Mutational design of a minibinder against NusB

The target was NusB from Mycoplasmopsis, a bacterial transcription antitermination factor. The site was a broad, mostly helical surface, with hydrophobic patches bordered by polar and charged side chains.

Target sequence: MEAIKKHKSMRTQRVEIINEIYRTELLEEHFDYQQIIIDNIELTSLQISRLNEIQQRYEFIKKIYGKLINKDWTWDRISPLIRAILINAANEFWSVEPKIVINEAIEITKMFFGSPELDEIETIDNRLYRFVNALLQNFYKTLLHLEMSTK

Starting binder, 72 residues: QLSPEMKEFIDELAAEVEELVEEEGLPLVDEDTDADANSLLSSTDEKFGKLAKIKDIPRLQAKFEEVKAESQ

A model of the two together, with the target as the first chain:
């Protein structure tokens, strides 16, 4: 029976990966890809590949984001769930169209924190998708710059 | 745990990013920043507009693999 497996949407696969990163950020632990796959037998082969990539790129991603946020802020002041959305998205730029990466991160942010259009008022939380959008665009521009400068 | 070689490489990349922010005037982001949703794929910055068509980052990835191999 395990040979027939329900399909997971790409949105669901992203959210599940984000939840694992969120647990790491919330608990202030090291990201442990092998423990995650042991604990979660339903992960797809794509999700497992993404988790391995995230582990390898984790410190680079966080370091670069630290250079892109306003000096009055620190990475640690950002919501752990927002950090998780950002880390997953940064890793996806290696293999997914950047417009898709950013759009998915924005929609996932709205799912968790809302948006002014849905809530009919503007709050600190329901503006977070704007921060995610801006930061991801700059992160991708940074990756392109590093790509051009790498021999 | 990152190797010393990988930590040094990451620090070098981060320093290059810091220079990019300062020299190119890339605006730092905070909770009030609202970027133009089309700027990534826009032709308003010809350099980044052409680069936004690149689907992956093979040179950077190859360099990561080289440093990883050096530390093993």
């Amino acid at each position: 029976m395990e040979a027939i497996k329900k399909h997971k949407s790409m949105r669901t696969q992203r959210v599940e990966i984000i939840n694992e990163i969120y647990r790491t950020e919330l608990l202030e632990e090291h990201f442990d890809y092998q423990q995650i796959i042991i604990d979660n037998i339903e992960l797809t082969s794509l999700q497992i590949s993404r988790l391995n990539e995230i582990q390898q790129r984790y410190e680079f991603i966080k370091k670069i984001y630290g250079k892109l946020i306003n000096k009055d802020w620190t990475w640690d002041r950002i919501s752990p769930l927002i950090r998780a959305i950002l880390i997953n998205a940064a890793n996806e730029f290696w293999s997914v169209e950047p417009k898709i990466v950013i759009n998915e991160a924005i929609e996932i942010t709205k799912m968790f924190f809302g948006s002014p259009e849905l809530d009919e008022i503007e709050t600190i939380d329901n503006r977070l998708y704007r921060f995610v959008n801006a930061l991801l665009q700059n992160f991708y521009k940074t990756l392109l710059h590093l790509e051009m400068s790498t021999k | 745990q990152l190797s010393p070689e990988m930590k040094e490489f990451i620090d070098e990349l981060a320093a290059e990013v810091e220079e990019l922010v300062e020299e190119e005037g890339l605006p730092l982001v905070d909770e009030d920043t609202d970027a133009d949703a089309n700027s990534l794929l826009s032709s308003t910055d010809e350099k980044f507009g052409k680069l936004a068509k690149i689907k992956d980052i093979p040179r950077l990835q190859a360099k990561f693999e080289e440093v990883k191999a050096e530390s093993q």

The binder laid its first helix against the target's F60, I64 and L146, ran a long loop past N70 and A134, and brought two more helices alongside the stretch from K141 to T150. Every structure and binding effect described here was computed, not measured. Mutations always refer to the binder, and each design was compared with its parent, the best sequence up to that point.

A37P/P58S was predicted to stabilize the complex. In the long loop, P37 only grazed the target's N133 and Q137, while at the start of helix 3, S58 made a backbone hydrogen bond to the target's E147, which P58 had scarcely reached. Replacing proline frees a backbone NH, and introducing one can stiffen a loop, so either mutation could have helped. Other contacts shifted too, with the binder's A35 gaining a backbone hydrogen bond to the target's N133. This design became the parent.

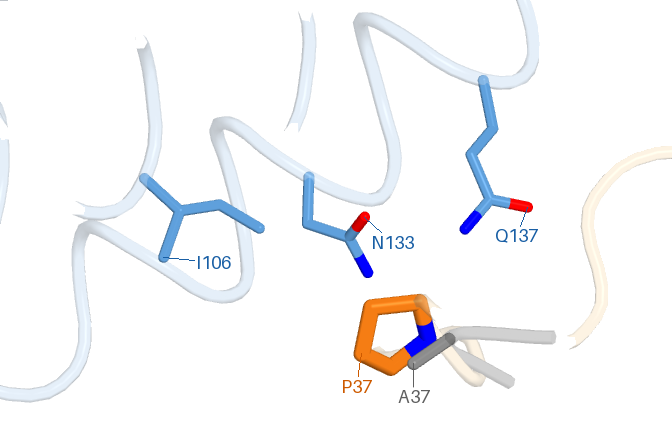
A37P beside the target's I106, N133 and Q137, with the old side chain in gray, the new one in orange and target residues in blue. Dashes in these pictures mark polar contacts in a single prediction; some don't hold up in repeat predictions, and the text doesn't count them.

Q1L/I57V left predicted affinity about the same, and the parent stayed. The binder's first residue had no lasting contact in either form. In the loop before helix 3, V57 covered the target's W94, L143 and E147 as isoleucine had, suggesting that a slightly smaller hydrophobic group was enough.

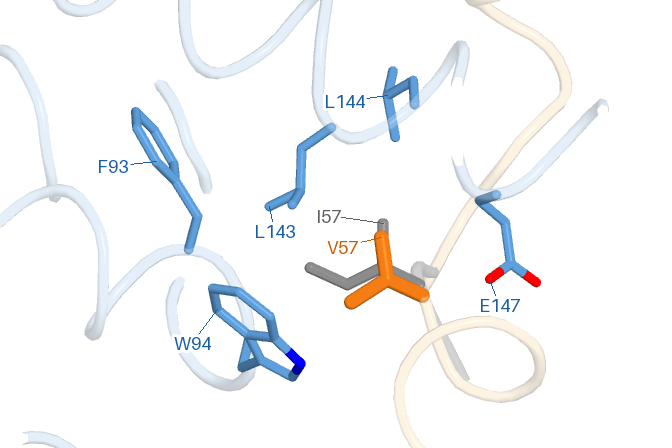
I57V among the target's F93, W94, L143, L144 and E147.

With E31K/L40I, computed binding held steady, and neither loop mutation was kept. K31 lay against the target's W73 just as glutamate had, plausibly through the aliphatic stem they share. L40 had rested on the target's P98, I102, Q137 and Y140, and isoleucine settled onto an overlapping patch of K99, I102 and Q137.

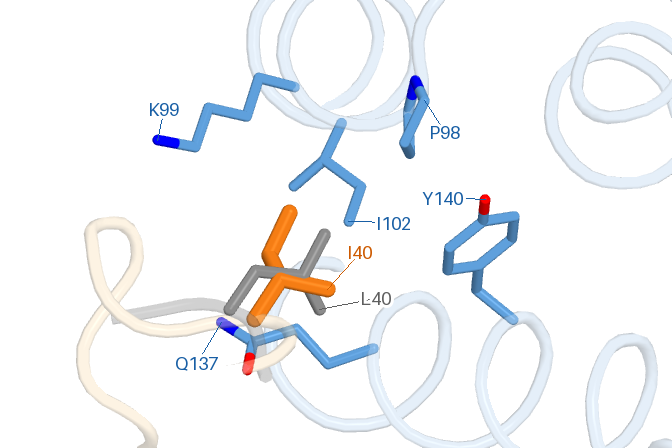
L40I with the target's P98, K99, I102, Q137 and Y140.

E18K made no appreciable difference to predicted affinity and was set aside. This charge reversal in helix 1 removed a salt bridge to the target's K67 and put nothing in its place. The pair probably contributed little, as is common where water competes for both charges.

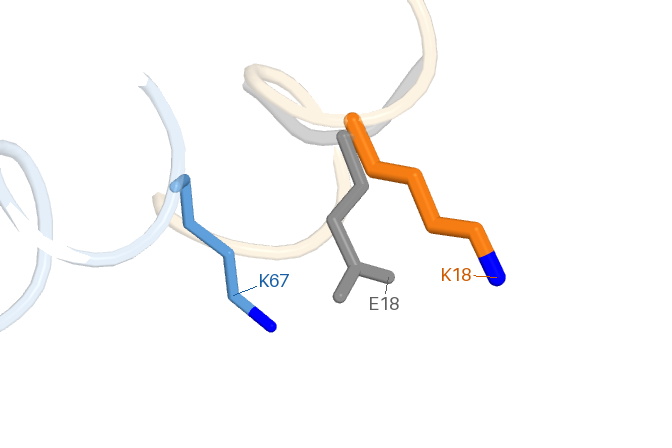
E18K next to the target's K67.

L60R was predicted to destabilize the complex severely and was rejected. In helix 3, leucine had leaned on the target's L146 while its backbone hydrogen-bonded to E147. The mutant could not be placed reliably on the target, so its contacts were unknown. A long, charged side chain was presumably a poor match for this hydrophobic spot.

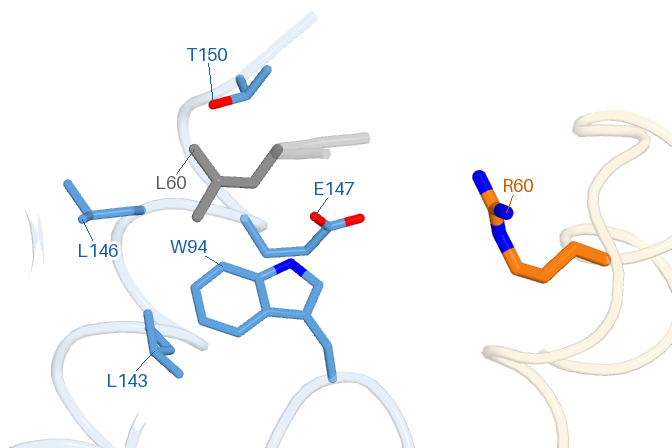
L60R, laid onto the parent's pose, with the target's W94, L143, L146, E147 and T150.

For L40V/K68T, computed binding went down sharply, so the parent remained. Valine withdrew from the leucine's patch and merely brushed the target's Q137 and K141, while T68 in helix 3 gave up the lysine's hydrogen bond to the target's Q56. The binder's S58 and Q61 also lost hydrogen bonds, to the target's E147 and W94 respectively. The cost could not be assigned to either mutation alone.

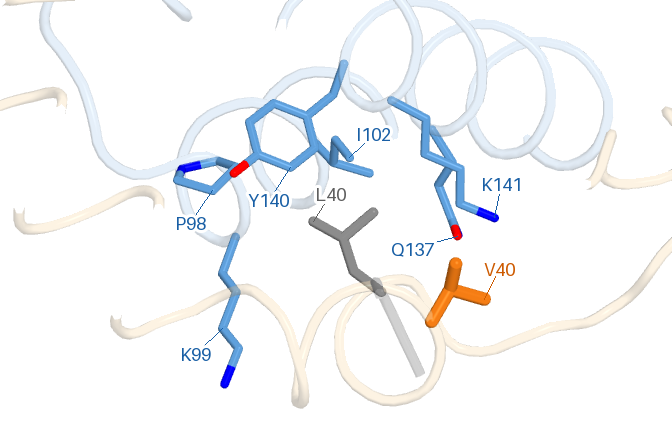
L40V with the target's P98, K99, I102, Q137, Y140 and K141.

Predicted affinity was lower for L20E/D36E, which was dropped. L20 in helix 1 had covered the target's T142 and H145, whereas glutamate hydrogen-bonded to H145 but left T142. In the loop, the backbone hydrogen bond of residue 36 moved from the target's Q137 to N133. Trading nonpolar cover for a charge may have been costly, though the loop adjustment could equally have contributed.

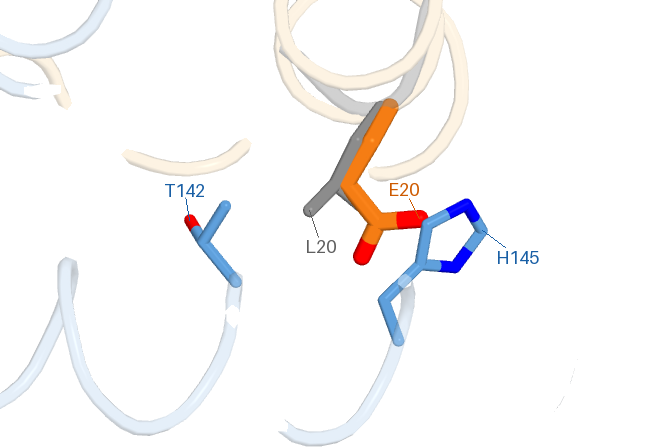
L20E against the target's T142 and H145.

A35M raised computed binding. Methionine preserved the alanine's backbone hydrogen bond to the target's N133 and its contact with A134, and extended onto Q137. The longer, flexible side chain probably buried more of that target helix without disturbing the loop. The parent now carried A35M/A37P/P58S.

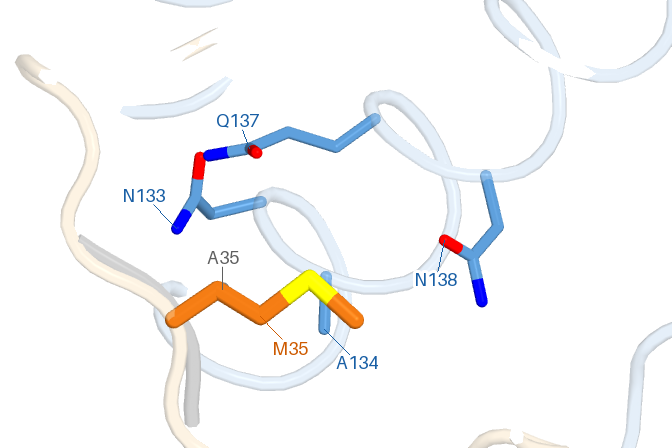
A35M alongside the target's N133, A134, Q137 and N138.

L13M/L40T had essentially no effect on predicted affinity and was not adopted. M13 in helix 1 took over the leucine's contacts with the target's F60 and L146, a natural hydrophobic exchange. T40, however, let go of the target altogether, and the binder's L41 came away from the target's Y140 and K141. The contacts did not explain why this cost so little; either packing at position 40 was dispensable or M13 compensated.

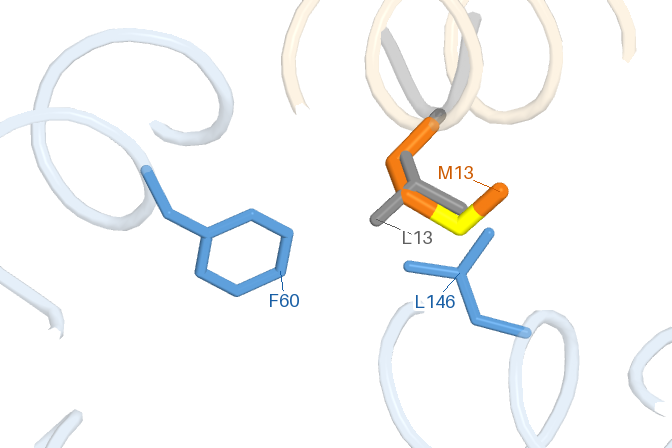
L13M against the target's F60 and L146.

S58M was neutral for computed binding, and serine stayed. Methionine made the same backbone hydrogen bond to the target's E147, and the binder's I57 picked up a contact with the target's F93. That such different side chains behaved alike suggested that position 58 worked through its main chain.

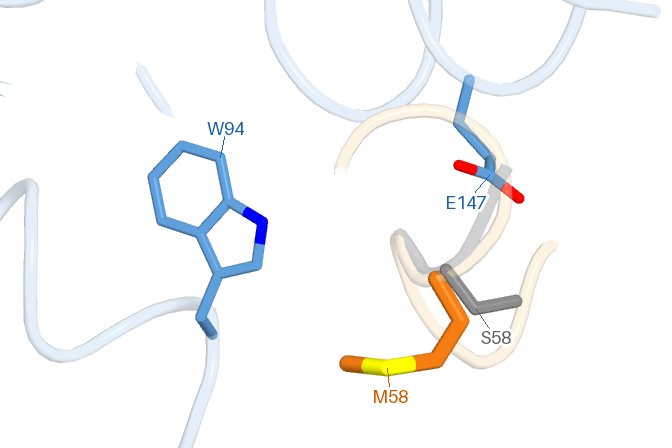
S58M near the target's W94 and E147.

K63R, in the binder's helix 3, was predicted to leave the complex about as stable and was not retained. Arginine rested on the target's T150, which lysine had only skimmed. The charge was conserved, and the extra contact was apparently too peripheral to matter.

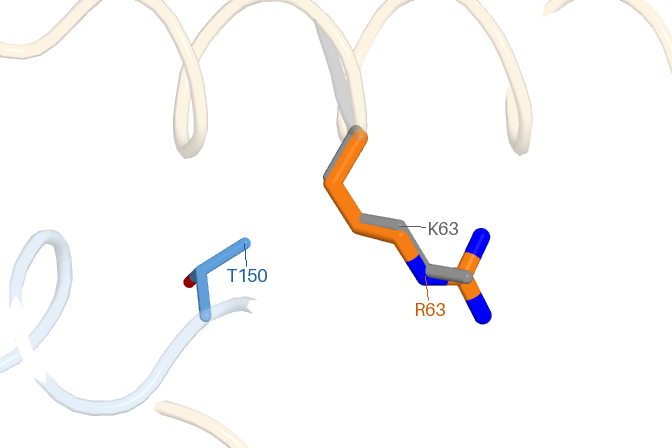
The binder's K63R beside the target's T150.

L60V lowered predicted affinity and was discarded. Valine still reached the target's L146, kept the backbone hydrogen bond to E147 and even packed against that residue, but the binder's neighboring Q61 lost its hydrogen bond and packing with the target's W94. A shorter, beta-branched residue may have seated helix 3 differently. Taken with L60R, this suggested that both shape and hydrophobicity mattered here.

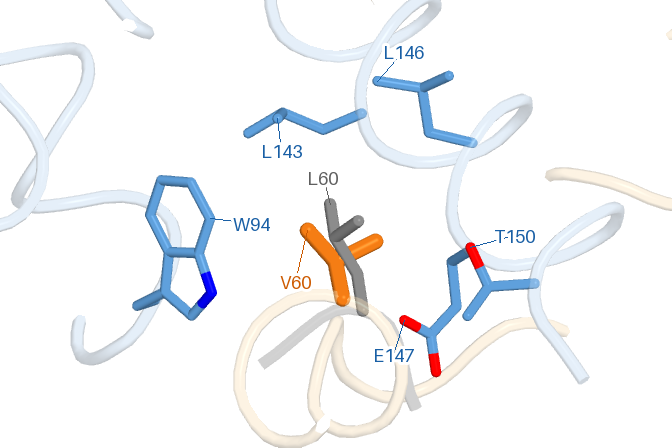
L60V among the target's W94, L143, L146, E147 and T150.

L26M/L28A was predicted to destabilize the complex, leaving the parent in place. Early in the long loop, M26 maintained the leucine's contacts with the target's N138 and K141. A28 touched only the target's N70, whereas L28 had also covered L68 and I69. That lost hydrophobic packing was the likelier cause, although the mutations were not tested separately.

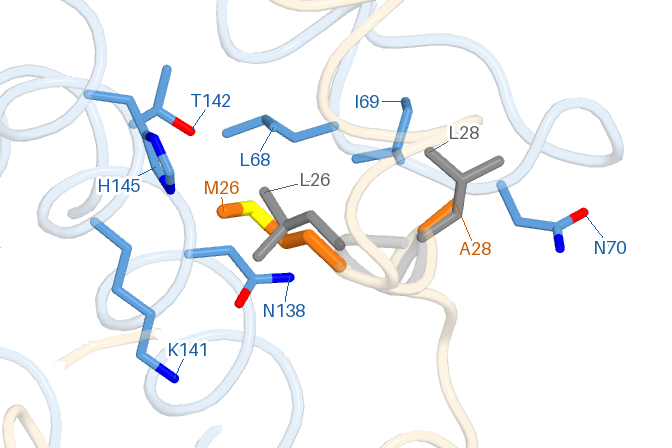
L26M/L28A with the target's L68, I69, N70, N138, K141, T142 and H145.

Computed binding was effectively unchanged by D30S, which was not carried forward. Serine sat against the target's N70 as aspartate had, so this loop position seemed to have no need of a negative charge.

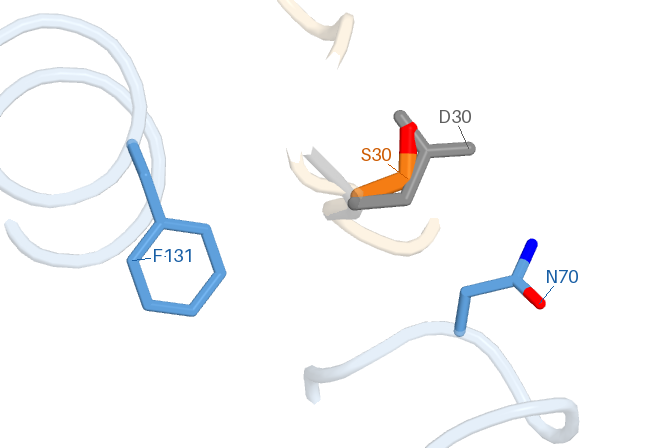
D30S near the target's N70 and F131.

With L40K, predicted affinity was lower, and the mutation was rejected. Of the leucine's contacts with the target's P98, K99, I102, Q137 and Y140, lysine retained only Q137. Lost packing alone was an unconvincing explanation, since the design containing T40 had shed it all without penalty. A positive charge near the target's K99 and K141 may have been the added burden.

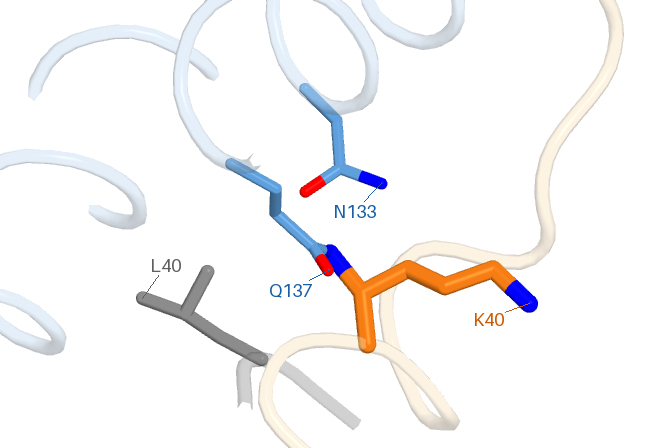
L40K with the target's N133 and Q137, the parent binder laid onto the new pose.

I54M sent computed binding down and was not kept. In the loop after helix 2, isoleucine had nestled against the target's L144, E147 and M148, but methionine found no stable contact. The binder's K50 also slipped off the target's M148. Compact branching probably suited this patch better than a flexible chain of similar hydrophobicity.

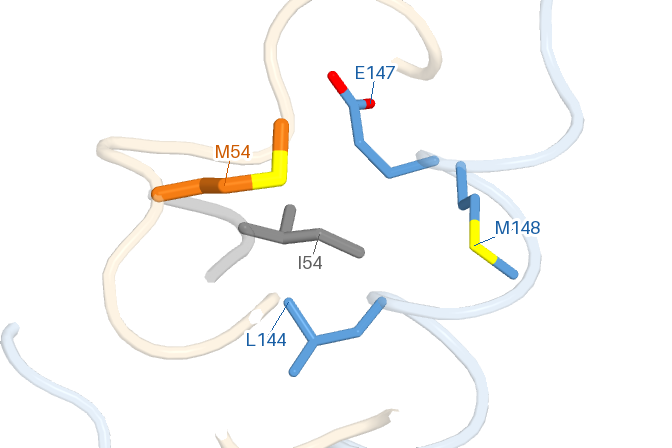
I54M by the target's L144, E147 and M148.

The best design overall was A35M/A37P/P58S, with a confidently modelled interface and a predicted affinity far higher than that of the starting binder.

Final sequence: QLSPEMKEFIDELAAEVEELVEEEGLPLVDEDTDMDPNSLLSSTDEKFGKLAKIKDISRLQAKFEEVKAESQ

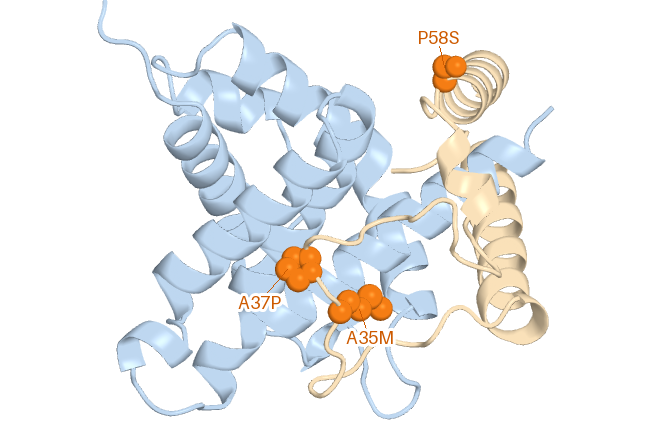
The final complex, with the target in pale blue, the binder in pale orange and the side chains that differ from the start as orange spheres.

For this target, the predictions favored well-fitted hydrophobic side chains along an extended interface. Single mutations gave the clearest support to binder L60 on the target's L146, binder I54 on its L144 and M148, and binder M35 across its A134 and Q137. Paired mutations argued more tentatively for keeping the binder's L20, L28 and K68, and for proline at 37 with a free backbone NH at 58. The binder's I10 and V17 in helix 1, V29 in the loop and F64 in helix 3 also packed against hydrophobic target residues, but were never varied.

The models tolerated hydrophobic exchanges at binder positions 13 and 57, and changes of charge at 18, 30 and 31. They disfavored arginine or valine at 60, methionine at 54 and lysine at 40, where leucine remained a safe choice even though its packing did not appear essential.